The target is HsaB, the reductase subunit of a flavin-dependent monooxygenase.

Target sequence: MTLVTDLQPAELRRAFGRFPSGIAALCAEVDGAPQGIVASSFTVGVSLDPPLVMFAVQNSSRTWPVLKRAGRIGVSVLGTGHDGVCRQIASRDGDRFAGLSLHQADTGALFLDEAALWLECSVENEVPAGDHAVVLLRVHGYSTHGDRHEPLVFHGSAFRNLSVPAFA

Starting binder: SLNVEKIIVYDESGKKVAVEEVKSAIKAPEYNVYIGTFKSGNIYKIEIFGEDDQPFSYSATDEKGNEYEIILIERR

Structure prediction before any mutation:
Amino acid sequence: MTLVTDLQPAELRRAFGRFPSGIAALCAEVDGAPQGIVASSFTVGVSLDPPLVMFAVQNSSRTWPVLKRAGRIGVSVLGTGHDGVCRQIASRDGDRFAGLSLHQADTGALFLDEAALWLECSVENEVPAGDHAVVLLRVHGYSTHGDRHEPLVFHGSAFRNLSVPAFA
Amino acid sequence: SLNVEKIIVYDESGKKVAVEEVKSAIKAPEYNVYIGTFKSGNIYKIEIFGEDDQPFSYSATDEKGNEYEIILIERR
């Protein structure tokens, strides 16, 4: 058994895709317009006390400098119906929010309807991490929606659903 | 336009099956989609997204509808 030690970024990115992940949309209204990022690096349970989650954002992101100005950011862990929504929000072209079913909190946080989990967050810290920054987010509230919405999974560069037996 | 020199194409088993040099690429109407024509004569519909923490996926679909995972090599 031999490890690959020639760590070319493109090959490494593909190798990282072997790790199955959820997907989160981080959205808020800023200056009267919706802003959002989708992230597969989103991770829960960074801390329980204080309640912290995190994601990594590319230093080249054009959205993050605007989105981070929001006082509160709505985090939506994507549900099984959100693959198209993910593509739309991730788009560089077109209207990233047209036709999306959103819930806006009075704080300006934006949430996707039918998400597996909502977390209302604020930026706690940003830590440089090479060509990214790790963003720590403080959680102020959450909704599981009574566990009604199954999560969307990302693995092998593809959207996947969990194969969960229905127990009726 | 897409600033890509070539793509590396992987099959469903994760084997590298091609290295395709880009001849041209045109933005398609779909979100994050390009139609790439390659020096081999192959045509792939390429999906690219991720303005965020990292590209989620780069994928290609050939004219027969087969889907491939790909890596993009940008022009220097």
């Amino acid at each position: 058994m031999t490890l690959v030690t020639d760590l070319q970024p493109a090959e490494l990115r593909r190798a990282f895709g072997r790790f199955p992940s959820g997907i989160a949309a981080l959205c808020a209204e800023v200056d009267g317009a919706p802003q959002g990022i989708v992230a597969s690096s989103f991770t829960v349970g960074v801390s329980l006390d204080p309640p912290l989650v995190m994601f990594a954002v590319q230093n080249s992101s054009r959205t993050w400098p605007v989105l981070k100005r929001a006082g509160r950011i709505g985090v939506s862990v994507l549900g099984t119906g959100h693959d198209g929504v993910c593509r739309q929000i991730a788009s560089r072209d077109g209207d990233r929010f047209a036709g999306l079913s959103l819930h806006q909190a009075d704080t300006g946080a934006l949430f996707l309807d039918e998400a597996a989990l909502w977390l209302e967050c604020s930026v706690e810290n940003e830590v440089p991490a090479g060509d990214h920054a790790v963003v720590l987010l403080r959680v102020h509230g959450y909704s599981t929606h009574g566990d009604r919405h199954e999560p969307l999974v990302f693995h092998g560069s593809a959207f996947r659903n969990l194969s969960v037996p229905a127990f009726a | 336009s897409l600033n890509v020199e070539k793509i590396i194409v992987y099959d469903e088993s994760g084997k590298k099956v091609a290295v395709e040099e880009v001849k041209s690429a045109i933005k398609a109407p779909e979100y994050n989609v390009y139609i790439g024509t390659f020096k081999s004569g192959n045509i792939y519909k390429i999906e690219i997204f991720g303005e965020d923490d990292q590209p989620f996926s780069y994928s290609a679909t050939d004219e027969k509808g087969n889907e491939y995972e790909i890596i993009l090599i940008e022009r220097r």

All structures and binding effects described here are computed predictions, not experimental findings.

## Candidate 1: D53L+E69D

In the starting binder, the first incumbent, D53 hydrogen-bonds to the target's S40, S41 and Q58, while E69 forms a salt bridge with target R14 and a hydrogen bond with S157. The edits are predicted to be strongly affinity-reducing. No reliable pose emerges. Leucine's side chain cannot hydrogen-bond, and the shorter aspartate may not reach E69's partners.

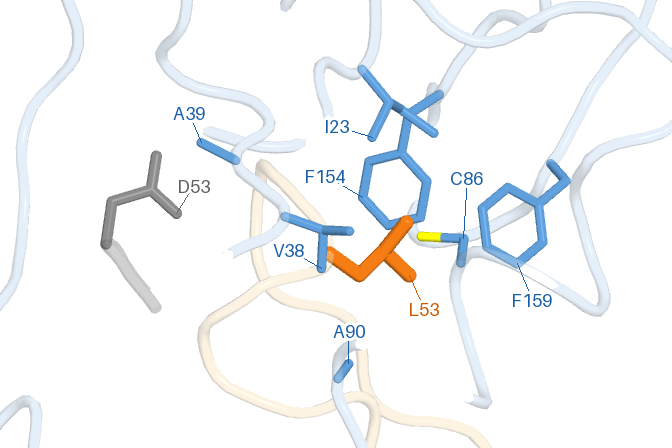
D53L laid onto the earlier design's pose, with the old side chain gray, the new one orange and target residues, including V38, A39 and F154, blue. Only one of the repeated predictions is pictured each time, with dashes for its possible hydrogen bonds; the text goes by what most predictions agree on, which may be fewer bonds.

## Candidate 2: V4A+Q54D+I71V

Binder V4 makes no lasting contact, Q54 grazes the target's F16, Q58 and H132, and I71 rests on target A10, E11 and R14. Carrying these edits, the binder is expected to attach far more firmly, and it becomes the incumbent. D54 lies against target Q58 and hydrogen-bonds to H132, V71 keeps the same partners, and A4 stays uninvolved. Binder Y58 also gains a backbone hydrogen bond to target S157. The aspartate plausibly anchors its loop, though no edit is isolated.

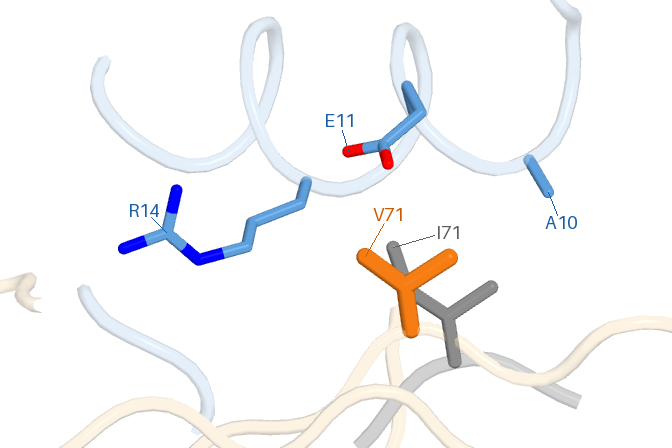
I71V beside target A10, E11 and R14.

## Candidate 3: D54H+F56R

Binder D54 hydrogen-bonds to target H132, and F56 sits in a largely hydrophobic pocket formed by target I23, V38, A39, S40 and F154. As a result of the edits, predicted affinity decreases sharply. H54 touches H132 without the hydrogen bond, and R56 leaves the pocket to lie near target R92. The vacancy and the neighboring positive charges probably both hurt.

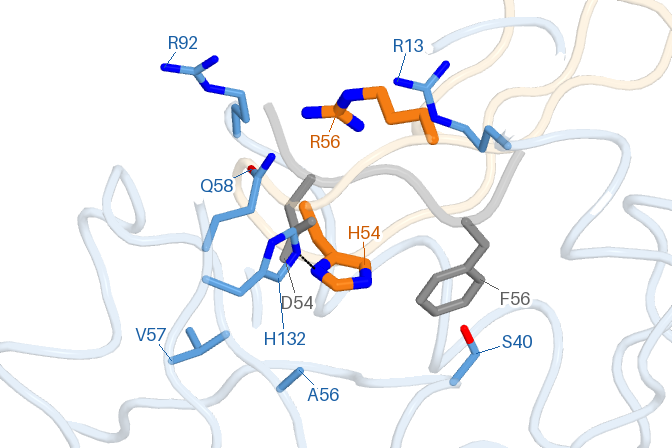
F56R and D54H with target S40, Q58, R92 and H132.

## Candidate 4: N32D+E69H

Binder N32 hydrogen-bonds to the backbone of target R87, and E69 pairs with target R14. In the prediction, this form performs far worse than the incumbent. Its placement is uncertain. Aspartate lacks asparagine's hydrogen-bond donor and histidine lacks glutamate's negative charge, so either edit could break a polar link.

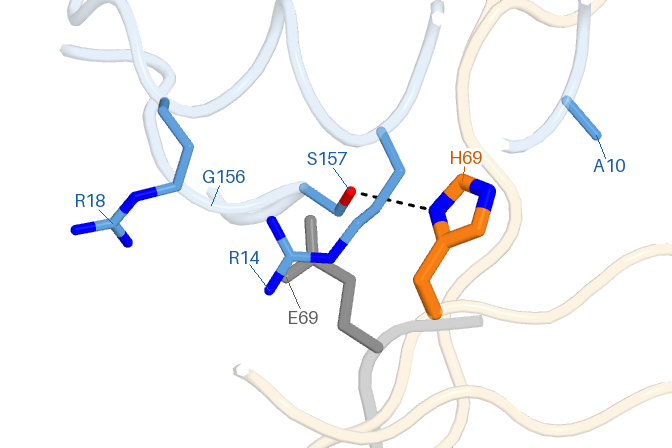
E69H near target R14, R18 and S157.

## Candidate 5: F56V+E69K

Binder F56 occupies the pocket, and E69 engages target R14, G156 and S157. Introduced together, the edits give a predicted affinity that is severely compromised. The binder finds no dependable position. Valine is probably too small for the pocket, and lysine would face a like charge in R14.

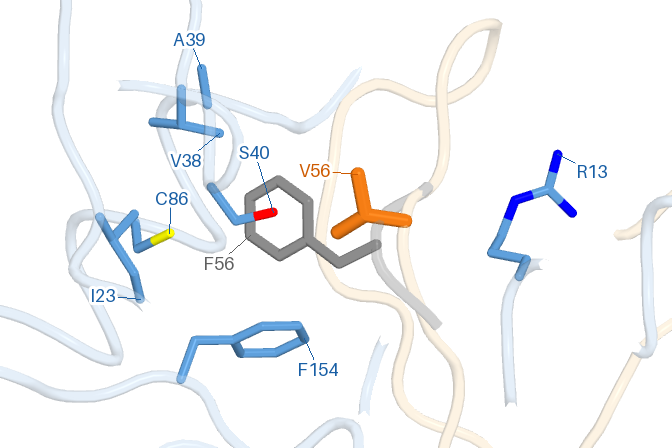
F56V among target I23, V38 and F154.

## Candidate 6: Y10T+E69K

Binder Y10 leans on target R14, the arginine that E69 also holds. With these edits, the modelled complex seems much more loosely bound. No trustworthy pose results. Losing the ring and reversing the charge may strip R14 of complementary partners even though F56 is intact.

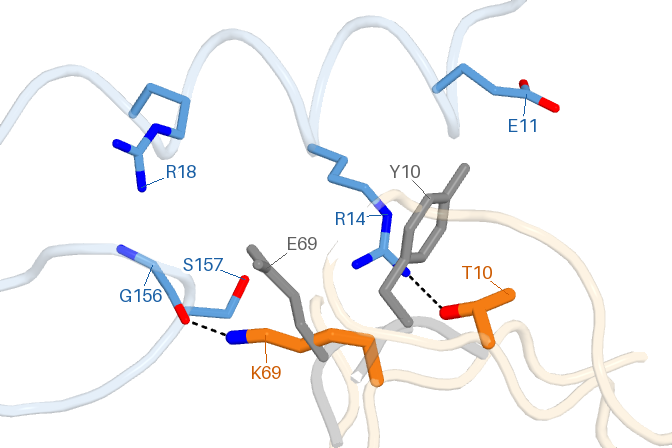
E69K and Y10T around target E11, R14 and R18.

## Candidate 7: E51M+F56Y+S57L

Binder E51 forms a salt bridge with target R96, F56 holds the pocket, and S57 hydrogen-bonds to target S157. The combination is predicted to be affinity-reducing. The pose shifts: M51 takes the pocket, Y56 only brushes target R13 and R92, and L57 meets R13 and F154. The pocket seems to attract nonpolar groups and may disfavor tyrosine's hydroxyl.

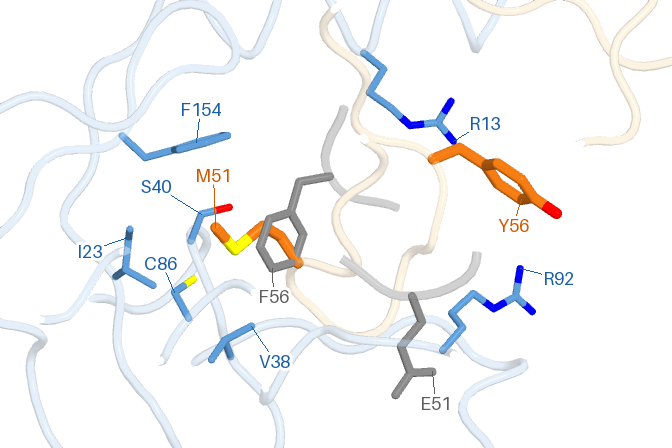
E51M and F56Y, with the old binder laid onto the new pose, near target R13, V38, R92 and F154.

## Candidate 8: E47K+D53K+D54E

Binder E47 and D53 form salt bridges with target R87 and R92, respectively, and D54 bonds to target H132. Carrying these edits, the binder is expected to attach far less firmly. It cannot be placed with confidence. Lysines facing arginines likely turn attraction into repulsion, obscuring any effect of the longer E54.

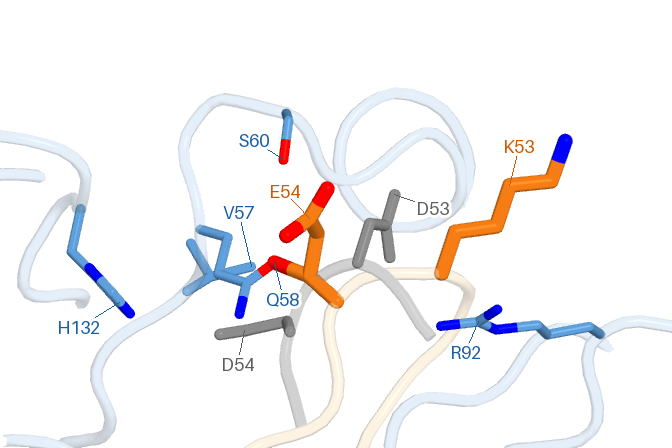
D54E and D53K near target Q58, R92 and H132.

## Candidate 9: I8L+F56E

Binder I8 only skims target E11, whereas F56 sits in the pocket. As a result of the edits, computed affinity decreases steeply. No convincing pose is found. Glutamate is the likelier cause, since burying a charge among hydrophobic groups is costly.

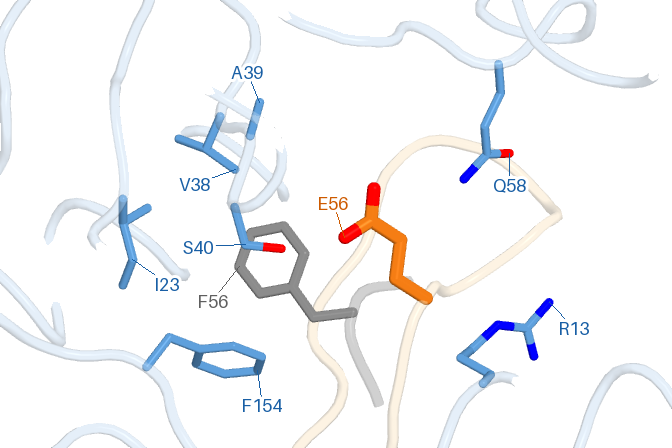
F56E among target I23, V38, S40 and F154.

## Candidate 10: I8T+F56L

The same binder positions change: I8 near target E11, and F56 against the pocket walls. This form is predicted to perform far worse than the incumbent. T8 has no persistent partner, and L56 loses the pocket contacts, making just a backbone hydrogen bond to target R13. Hydrophobicity alone appears insufficient, so size and shape probably matter too.

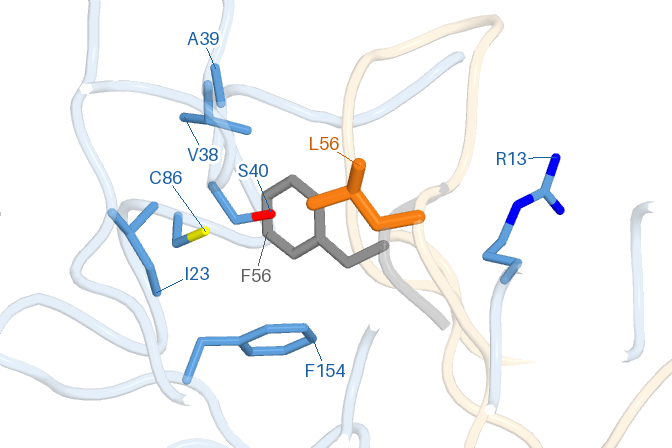
F56L with target R13, I23, V38 and F154.

## Candidate 11: F56I+V71Y

Binder F56 fills the pocket, and V71 lies against the target helix bearing A10, E11 and R14. Introduced into the binder, the edits leave predicted affinity badly compromised. The pose is unresolved. Isoleucine may underfill the pocket, while tyrosine may crowd the helix.

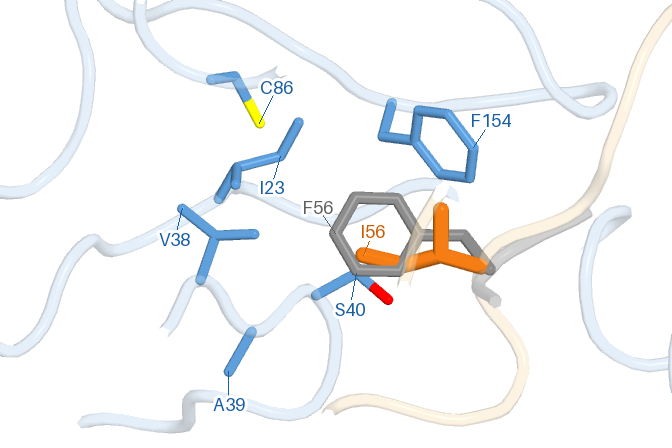
F56I among target I23, V38, C86 and F154.

## Candidate 12: D52E+D53Y

Binder D52 rests against target R92, while D53 forms a salt bridge with it and a backbone hydrogen bond to target Q58. With these edits, the modelled complex seems far more loosely bound. E52 bonds to target V38, S61, R62, T63 and R92, and Y53 meets V38, C86 and A90. However, binder F49 loses target F154 and S157, and binder E51 trades target R96 for R92. The new contacts may come at the expense of a better overall fit.

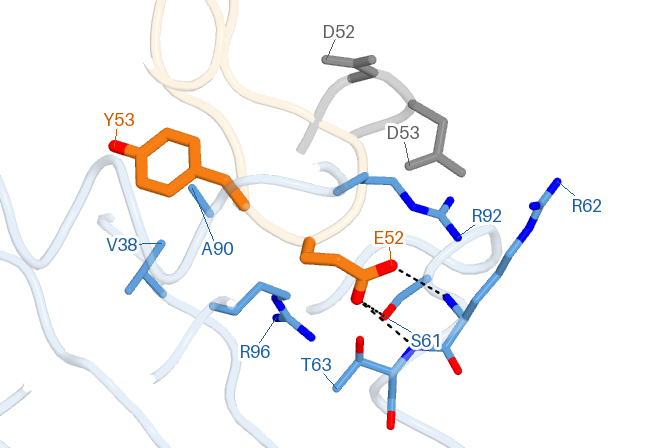
D52E and D53Y, with the old binder laid onto the new pose, near target V38, T63, A90 and R92.

## Candidate 13: Y31H+D52E+D54S

Binder Y31 covers target R87, Q88 and S91, D52 touches R92, and D54 bonds to H132. The set is predicted to be affinity-reducing. H31 gains a hydrogen bond to S91 but loses R87, E52 and S54 make only glancing contacts, and binder P55 releases target R13. A less secure loop could explain the decline.

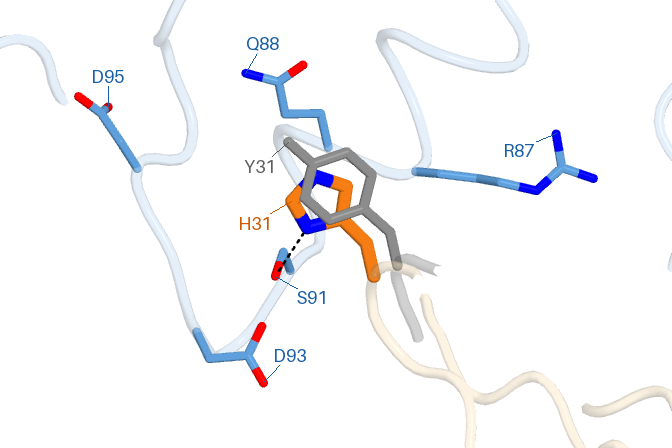
Y31H beside target R87, Q88 and S91.

## Candidate 14: E51D+D52Q

Binder E51 touches target A90 and pairs with R96, and D52 lies against target R92. Carrying these edits, the binder is expected to attach more firmly, and it becomes the incumbent. D51 gives up the salt bridge, Q52 stays on R92, and binder E69 gains a salt bridge with target R18. The local contacts do not explain the gain, but they suggest that the R96 pairing is dispensable.

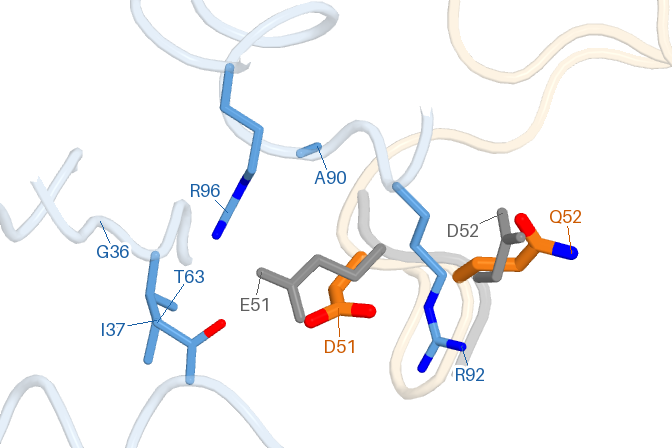
E51D and D52Q near target A90, R92 and R96.

## Candidate 15: Y10N+D54A+F56H

Binder Y10 contacts target R14, D54 hydrogen-bonds to target Q58 and H132, and F56 holds the pocket. As a result of the edits, predicted affinity decreases greatly. No credible pose remains. Alanine cannot make aspartate's bonds, and histidine may be too small and polar for the pocket, but the effects are inseparable.

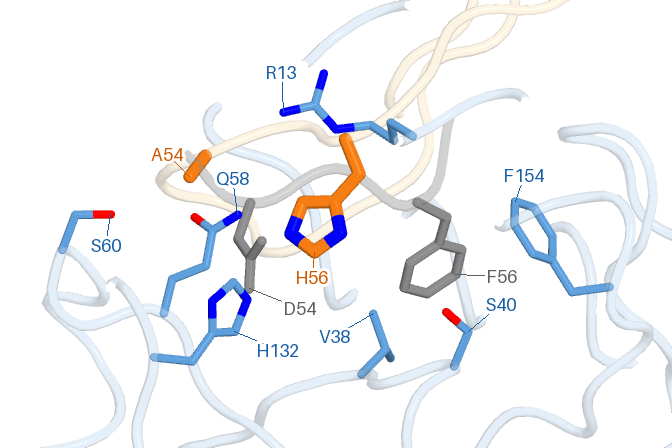
F56H and D54A with target V38, Q58, H132 and F154.

## Candidate 16: G14Y+Y31A

Binder G14 has only faint contact with target R14, while Y31 spreads over target R87, Q88 and S91. This form is predicted to perform worse than the incumbent. Y14 gains packing and a hydrogen bond with target R18, but A31 scarcely reaches the target, and binder F56 loses target I23. Removing the ring at 31 probably costs more than the new one returns.

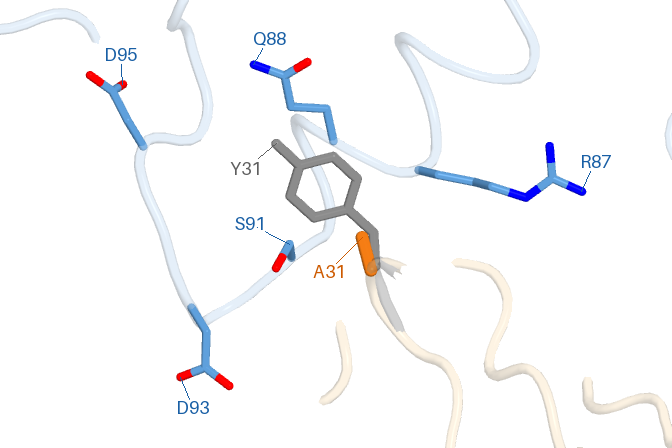
Y31A beside target R87, Q88 and S91.

## Candidate 17: N32D+P55L+F56K

Binder N32 bonds to target R87, P55 touches target R13 and bonds to it through the backbone, and F56 occupies the pocket. Introduced together, the edits give a predicted affinity that is heavily compromised. The binding position is unclear. Lysine likely suits the pocket poorly, and replacing proline may loosen the loop leading into it.

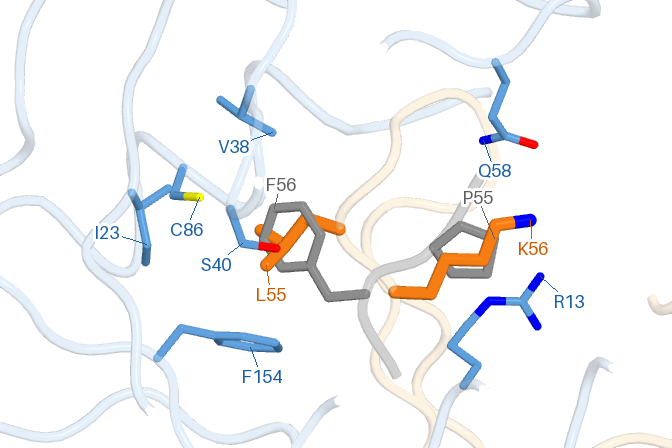
F56K and P55L with target R13, I23, V38 and F154.

## Candidate 18: F56W+S57G

Binder F56 contacts target I23, V38, A39, S40 and F154, and S57 hydrogen-bonds to target S157. With these edits, the modelled complex seems more tightly bound, and the candidate becomes the incumbent. W56 keeps the pocket contacts and also reaches target C86, G57 loses the hydrogen bond, and binder F49 gains target A158. The larger ring probably fills the pocket better, though glycine may help it settle.

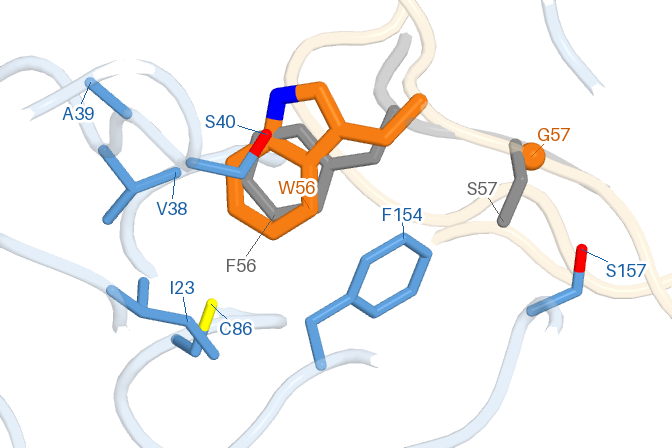
F56W and S57G with target I23, V38, C86, F154 and S157.

## What the target favors

The best design is candidate 18, which carries V4A+E51D+D52Q+Q54D+F56W+S57G+I71V. It is predicted to bind far better than the starting binder, with a confidently modelled interface.

Final binder: SLNAEKIIVYDESGKKVAVEEVKSAIKAPEYNVYIGTFKSGNIYKIEIFGDQDDPWGYSATDEKGNEYEIVLIERR

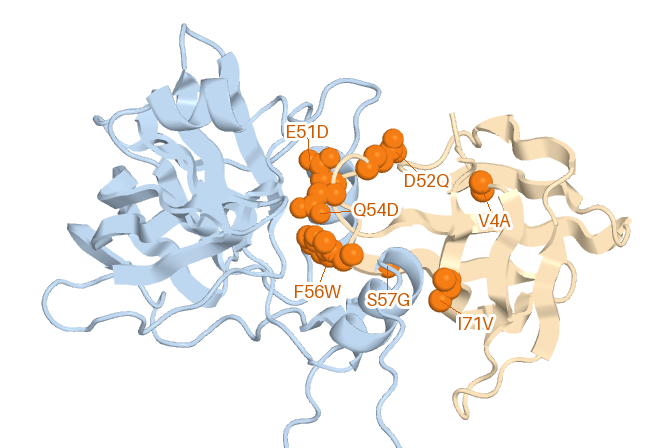
The whole final complex, with the target pale blue, the binder pale orange and the side chains that differ from the start as orange spheres.

Every candidate combines edits, so preferences at single positions are inferences. The predictions favor a large, mostly nonpolar aromatic at binder position 56, phenylalanine or tryptophan, in the pocket lined by target I23, V38, C86 and F154. Binder F49 adds a ring against target F154 and F159, while binder Y31 and Y10 lie against target R87 and R14, respectively.

Around this core, the predictions favor acids facing the target's arginines: binder E47 for R87, D53 for R92 and E69 for R14. They also favor a short acid at binder position 54 to hydrogen-bond with target H132, an amide at 32 for the backbone of target R87, and a compact hydrophobe at 71 against the A10–R14 helix.

They disfavor aliphatic, charged or more polar replacements at 56, positive charges opposite the arginines, and removal of the tyrosine rings. Extra contacts are also best avoided when they displace those that seat the binder.